Interviewer: A serine stands where a loop turns into a helix, at the heart of this site on the anti-sigma factor antagonist from Actinocrispum wychmicini. The binder is a 93-residue miniprotein.

Target: MVSDGEALLLRYRVAPDVDATIVHVTGEIDLSTSTTFADAMTHALAGRTSVVVVDLEDVTFMGSIGLGQLVKAHDRAARSQRFLRIADGTAAAHRAIEVSGLDQVLSVFATVDDAIAG

Starting design: MEEEIKKLAEKIIDKVEEYVKNGKGESLESIVDWLYEEYSRIKKRLSPEEQKEFLARVFREIEQQAYERFDDKDLKGIFNAIYIIQHLFLDRL

The two are predicted to dock like this:
């Protein structure tokens, strides 16, 4: 279920692919939207696909709380023997991940197609 | 008010910079105590809904000012301190 985007600064959509689950995230990730982003991670991880792709290409701001939520999602996937992969689109999320040093922990790709391929 | 949010964020960023770059100045806990006292005064003028909006805008403004003020190579330490302040402050509420 996609949240109504008019009243929200963040929305997401979960889409299946053959052996992957893709969550497409759009908007701004900060304290005001953190519950929505946490819900997105929960729904992306609710299935049992071996690969989960978090598509952040349309994210226009990535705050430190969102980076923490990504790390938690990564750890949760790893505990279930799954791969969490990030498609950052070389935009706001890319900068946030790089300056935080999390590009050394997270599996980051430029596009969703690249992240699916691994 | 937007001006009050920007001034509060600027003061936090000044304190964080002193902490990170100089190894001196007040501790992160002291910065949190200062922010809590400032917020306690401000929230008396705000409804519960306005209080939530105010806090979200303050922390967003802090991070936006950090991006504008510091080069990427310096931001790791700055954001680590901001994250700790945010976590500690919200836990006290």
């Amino acid at each position: 279920m996609v949240s109504d985007g008019e009243a929200l600064l963040l929305r997401y959509r979960v889409a299946p692919d053959v052996d992957a689950t893709i969550v497409h995230v759009t908007g701004e990730i900060d304290l005001s939207t953190s519950t929505t982003f946490a819900d997105a991670m929960t729904h992306a991880l609710a299935g049992r696909t071996s690969v989960v792709v978090v598509d952040l290409e349309d994210v226009t701001f990535m705050g430190s709380i969102g980076l923490g939520q990504l790390v938690k999602a990564h750890d949760r996937a790893a505990r279930s023997q799954r791969f969490l992969r990030i498609a950052d689109g070389t935009a706001a999320a890319h900068r946030a991940i790089e300056v935080s040093g999390l590009d050394q922990v997270l599996s980051v790709f430029a596009t969703v197609d690249d992240a699916i391929a691994g | 008010m937007e001006e009050e949010i920007k001034k509060l964020a600027e003061k936090i960023i000044d304190k964080v910079e002193e902490y990170v770059k100089n190894g001196k100045g007040e501790s992160l806990e002291s910065i949190v105590d200062w922010l809590y006292e400032e917020y306690s005064r401000i929230k008396k003028r705000l409804s519960p809904e306005e209080q939530k909006e105010f806090l979200a805008r303050v922390f967003r403004e802090i991070e936006q000012q950090a991006y504008e003020r510091f080069d990427d190579k310096d931001l790791k330490g700055i954001f680590n301190a901001i994250y700790i302040i945010q976590h500690l402050f919200l836990d006290r509420l």

How do they meet?

Designer: Every structure and outcome here is a computer prediction, with nothing measured. That serine, the target's Ser64, hydrogen-bonds with binder Glu63. Also on the binder's third helix, Arg60 forms salt bridges with target Glu28 and Asp30. From the fourth helix, Asp72 pairs with target Arg95, while Leu75 and Phe79 rest against target Val99.

Interviewer: The first round changes binder Phe79 to Leu. What happens?

Designer: Computed binding goes up, and this becomes the working design. The ring lay against target Val99, whereas leucine only grazes Val99 and Ser64. A smaller hydrophobic side chain may let the helix settle more comfortably, but the contacts alone don't explain the gain.

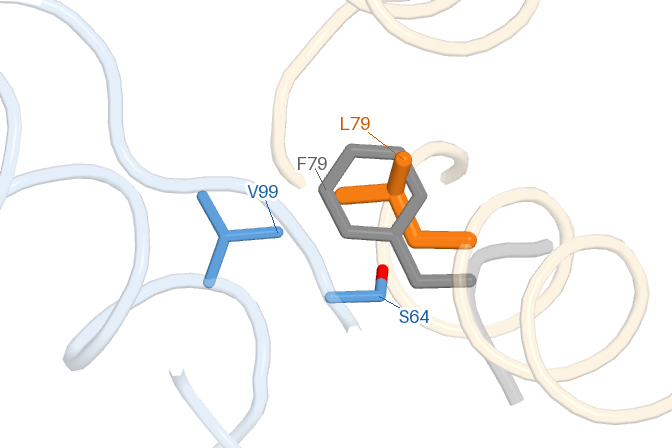
Phe79 to Leu beside target Ser64 and Val99, with the old side chain gray, the new one orange and target residues blue. In every panel, a dashed line is a polar contact in that particular model; a bond that most other predictions lack is treated as absent in the text.

Interviewer: Next come binder Gln64 to Glu, in the third helix, and Asp71 to Pro, in the following loop.

Designer: Predicted affinity rises, so both are kept. Neither original residue had a lasting target contact. Glu64 now brushes target Phe61, Pro71 stays clear, and binder Tyr67 gains packing against target Val99. Proline could stiffen the loop, but the two edits can't be judged separately.

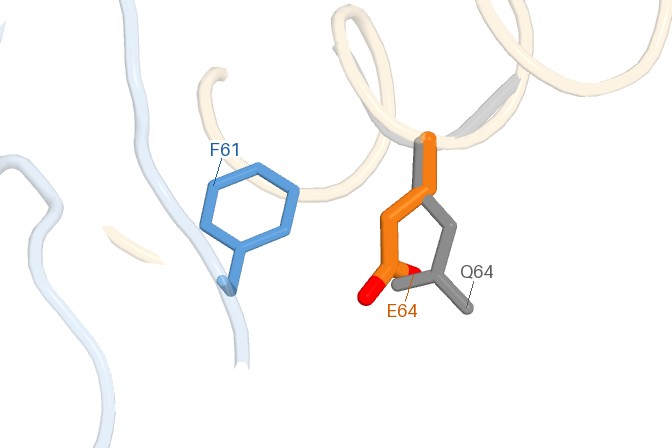
Gln64 to Glu, shown with target Phe61.

Interviewer: What about binder Glu63 to Gln, with Leu90 to Arg near the end of the fourth helix?

Designer: Computed binding goes down sharply, and both are dropped. Glu63 hydrogen-bonded to the side chain and backbone of target Ser64. Glutamine keeps the backbone bond and adds one to Met62, but loses the serine's hydroxyl. Arg90 still touches target Leu31 and also reaches Ile65, putting a charge among hydrophobic groups. Elsewhere, binder Gln86 gains a bond to Ser64, but Arg60 loses its salt bridge to Asp30 and Tyr67 leaves Val99. Either edit could be responsible.

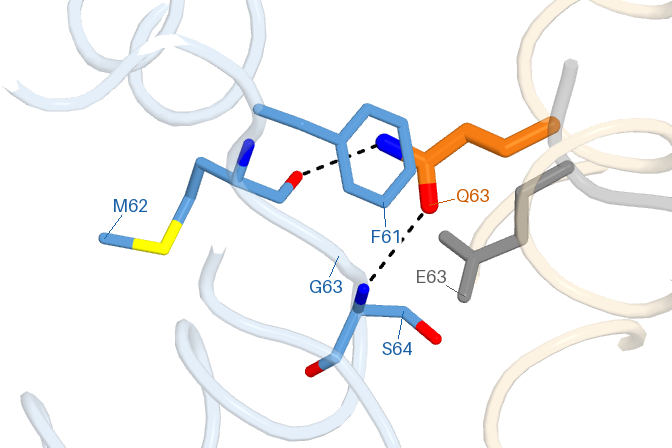
Glu63 to Gln among target Phe61, Met62, Gly63 and Ser64.

Interviewer: And Leu75 to His with Leu79 to Lys, both on the binder's fourth helix?

Designer: The pair is predicted to impair binding severely, so the leucines stay. His75 still leans on target Val99, while Lys79 skims Met62, Ser64, Leu67, Val99 and Ser100. Binder Arg60 also stops packing against Asp30. This largely hydrophobic patch probably offers polar groups little in return for shedding their water.

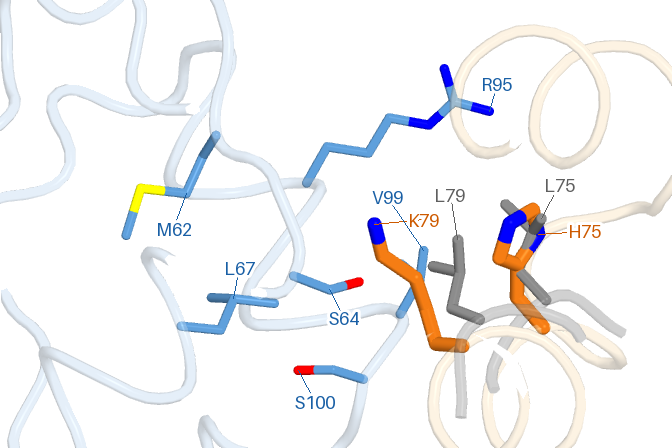
Leu79 to Lys and Leu75 to His, with target Met62, Ser64, Leu67, Arg95, Val99 and Ser100.

Interviewer: On the binder's third helix, what follows from Leu55 to Ala and Glu63 to Arg?

Designer: Predicted affinity falls steeply, and neither is kept. Leu55 only grazed target Leu31, while Glu63 held Ser64. The variant has no reliable placement, so its contacts are unknown. A carboxylate suits the exposed backbone NH groups at the start of a helix, and arginine cannot accept those bonds. That is a plausible cause, though losing the leucine may contribute.

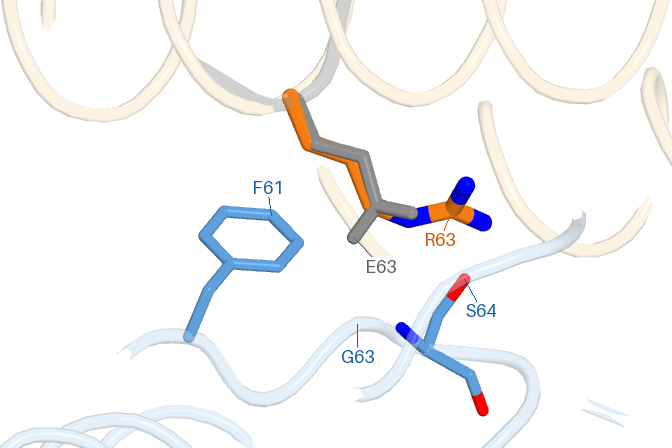
Glu63 to Arg, laid onto the earlier design's pose, near target Phe61, Gly63 and Ser64.

Interviewer: Take Glu49 to Tyr and Glu63 to Tyr, on that same helix.

Designer: Computed binding goes down a long way, leaving the working design as it is. Glu49 had no steady partner on the target, which makes Glu63 the likelier culprit. A bulky ring would struggle to reproduce its bonds to Ser64, but this pose is too uncertain to show what either tyrosine does.

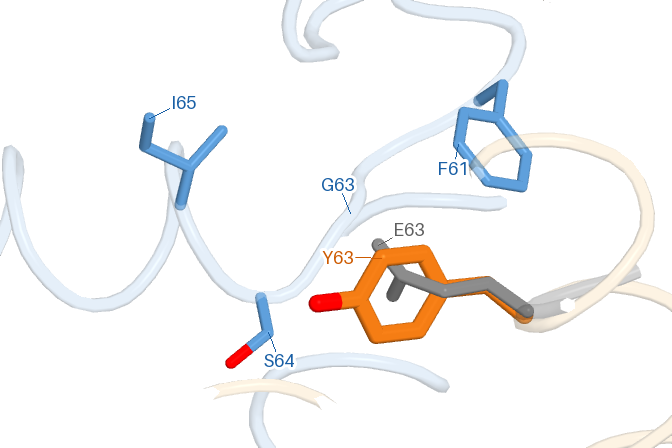
Glu63 to Tyr, with target Phe61, Gly63, Ser64 and Ile65.

Interviewer: How does the binder fare with Arg60 to Thr and Leu90 to Tyr?

Designer: These are predicted to impair binding greatly and are discarded. Arg60 bridged target Glu28 and Asp30 and lay against Phe61, while Leu90 met Leu31. No dependable pose emerges for the variant. Threonine lacks the reach and charge to pair with those acids, though the larger residue at 90 could also be at fault.

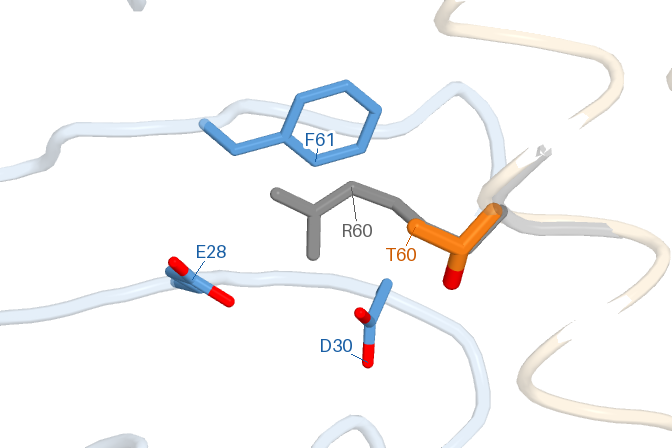
Arg60 to Thr, laid onto the earlier design's pose, facing target Glu28, Asp30 and Phe61.

Interviewer: Then binder Arg60 to Tyr, with Tyr83 to Leu on the fourth helix?

Designer: Predicted affinity falls by a wide margin, so neither carries forward. Tyr60 packs against target Glu28 and Phe61 and hydrogen-bonds to Glu28, but both salt bridges vanish. Leu83 keeps the contact with target Ser64 and loses the one with Ile65. A neutral hydroxyl seems a poor substitute for a positive charge beside two acids, although the lost packing may matter too.

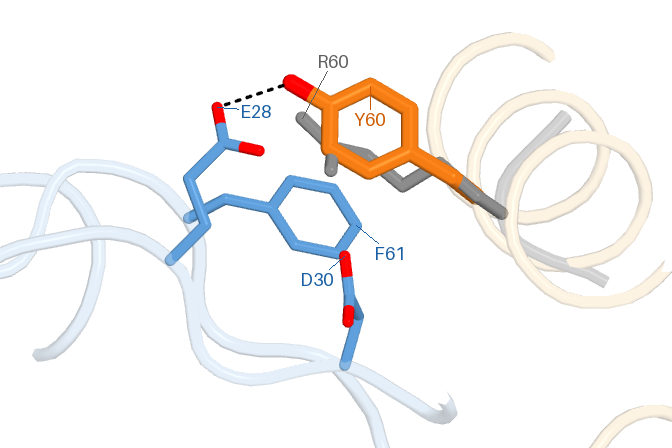
Arg60 to Tyr, with target Glu28, Asp30 and Phe61.

Interviewer: Now Lys44 to Asp in the binder's second helix, and Lys52 to Phe in its third.

Designer: Computed binding goes up, and both enter the working design. Neither lysine had a steady target contact, nor does Asp44. Phe52, however, settles against target Leu31 and Ser32, and binder Ala56 now reaches Leu31 too. Covering that leucine with an aromatic ring is the likely benefit, though the edit isn't tested alone.

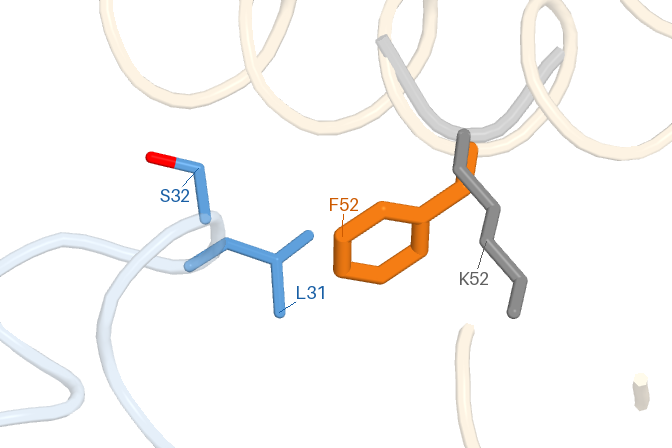
Lys52 to Phe beside target Leu31 and Ser32.

Interviewer: What does binder Tyr67 to Phe do by itself, late in the third helix?

Designer: It is predicted to impair binding, so tyrosine stays. Tyrosine packed against target Arg95 and Val99, whereas phenylalanine keeps Arg95 and trades Val99 for Ala96. Only a hydroxyl is removed. It made no identified hydrogen bond to the target, but may help position the ring toward Val99.

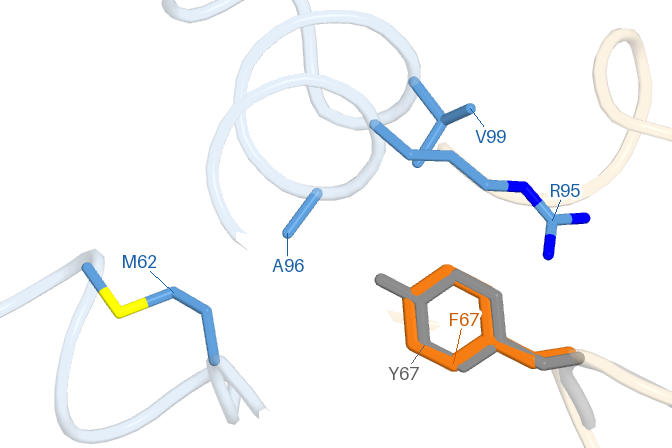
Tyr67 to Phe among target Met62, Arg95, Ala96 and Val99.

Interviewer: Suppose Tyr67 to Phe comes with Arg92 to Gln, at the binder's tail end.

Designer: Predicted affinity falls, and the pair is set aside. The ring makes the same trade of Val99 for Ala96, and position 92 stays off the target with either residue. Binder Glu63 also loses a contact it had picked up with target Phe61.

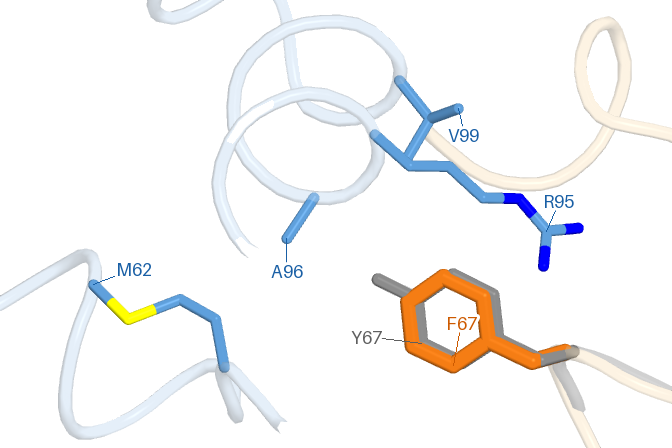
Tyr67 to Phe in the variant with Gln92, near target Met62, Arg95, Ala96 and Val99.

Interviewer: And Tyr67 to Phe with Gln86 to Ile, on the binder's fourth helix?

Designer: Computed binding goes down, so neither is adopted. Gln86 only brushed target Ser64 and Ile65, while isoleucine packs properly against Ile65. Binder Phe59 reaches target Leu31, and Phe67 gains a backbone hydrogen bond with Arg95. Yet the ring still misses Val99, and Glu63 leaves Phe61. The added contacts apparently don't make up for losing the tyrosine.

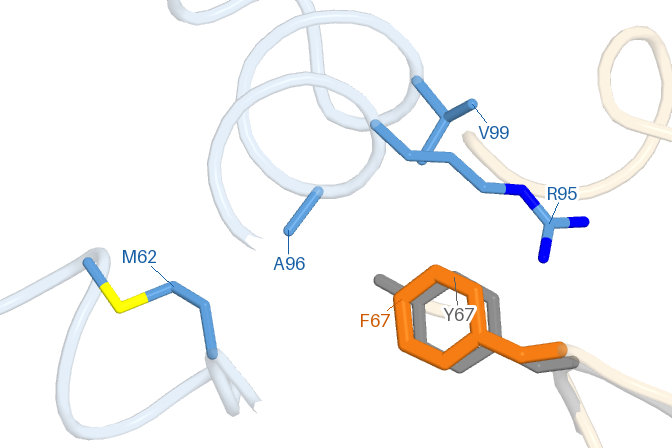
Tyr67 to Phe in the variant with Ile86, near target Met62, Arg95, Ala96 and Val99.

Interviewer: What about Glu10 to Gln, in the binder's first helix?

Designer: Predicted affinity holds about level, and the edit isn't kept. Neither residue engages the target, so this charge seems to matter little.

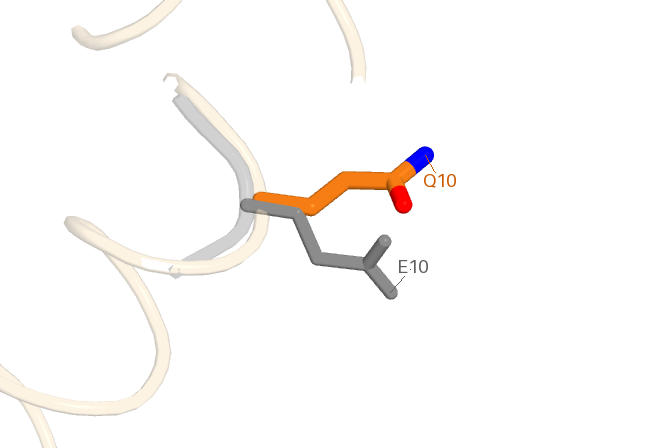
Glu10 to Gln, with no target residue close enough to draw.

Interviewer: Next, binder Ser27 to Thr in a loop, and Glu61 to Arg in the third helix.

Designer: Computed binding hardly moves, and the working design stands. Neither position has a steady target contact before or after. Binder Glu63 loses its packing on target Phe61, at no evident cost.

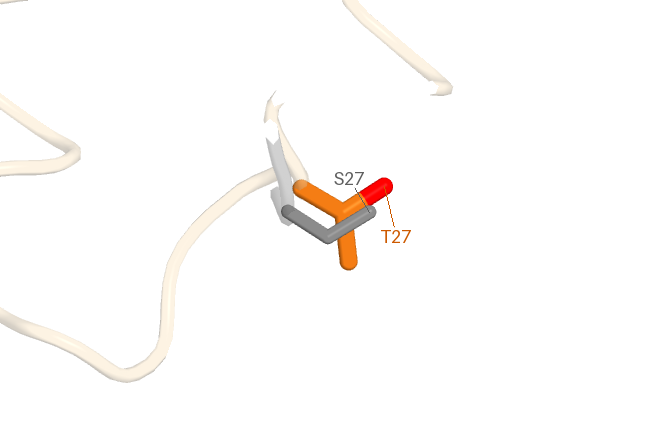
Ser27 to Thr, with no target residue within drawing range.

Interviewer: And Ser30 to Glu, in the binder's second helix?

Designer: That leaves predicted affinity much the same, so serine remains. The added negative charge finds no partner on the target, and the serine had none either.

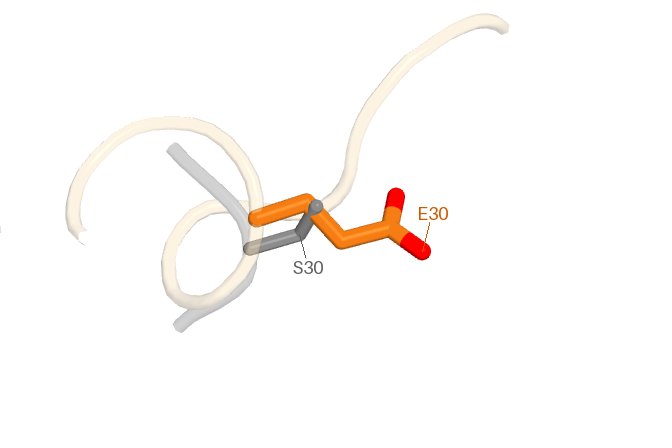
Ser30 to Glu, with no target residue near enough to show.

Interviewer: What of binder Glu61 to Arg alone?

Designer: Computed binding is essentially unchanged, and the edit is left out. The reversed charge makes no lasting target contact. Glu63 again lets go of target Phe61, which suggests that this particular contact is dispensable.

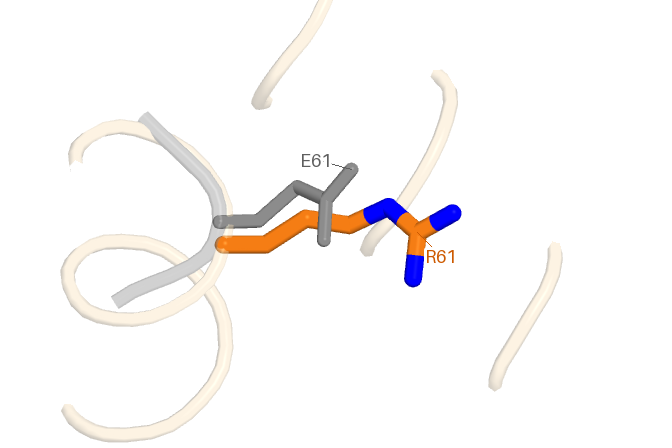
Glu61 to Arg, with no target residue close enough to appear.

Interviewer: Which design comes out best overall?

Designer: The one carrying Lys44 to Asp, Lys52 to Phe, Gln64 to Glu, Asp71 to Pro and Phe79 to Leu. Its predicted affinity is far above the starting design's, and its interface is modelled with confidence.

Final design: MEEEIKKLAEKIIDKVEEYVKNGKGESLESIVDWLYEEYSRIKDRLSPEEQFEFLARVFREIEEQAYERFPDKDLKGILNAIYIIQHLFLDRL

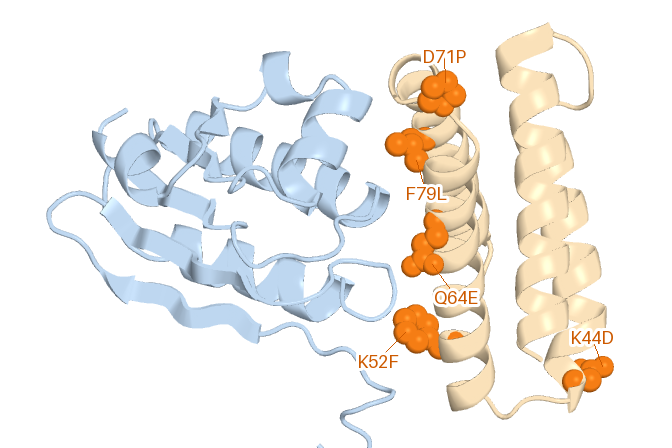
The whole final complex, with the target pale blue, the binder pale orange and side chains that differ from the start as orange spheres.

Interviewer: So what does this target want from a binder?

Designer: The predictions favor two polar anchors: glutamate at binder position 63 for target Ser64, and arginine at 60 for Glu28 and Asp30. Every variant replacing either loses heavily in computed binding, though always alongside a second edit. Asp72 supplies another salt bridge, to Arg95, but goes untested.

Around these, they favor hydrophobic cover: Phe52, Ala56 and Leu90 over target Leu31, Tyr83 against Ser64 and Ile65, and Leu75 on Val99. The single edits support leucine over phenylalanine at 79, and tyrosine over phenylalanine at 67. They argue against stripping the anchors' charges or putting polar side chains at 75 and 79 together, and they offer little reward for the surface edits at 10, 27, 30 and 61.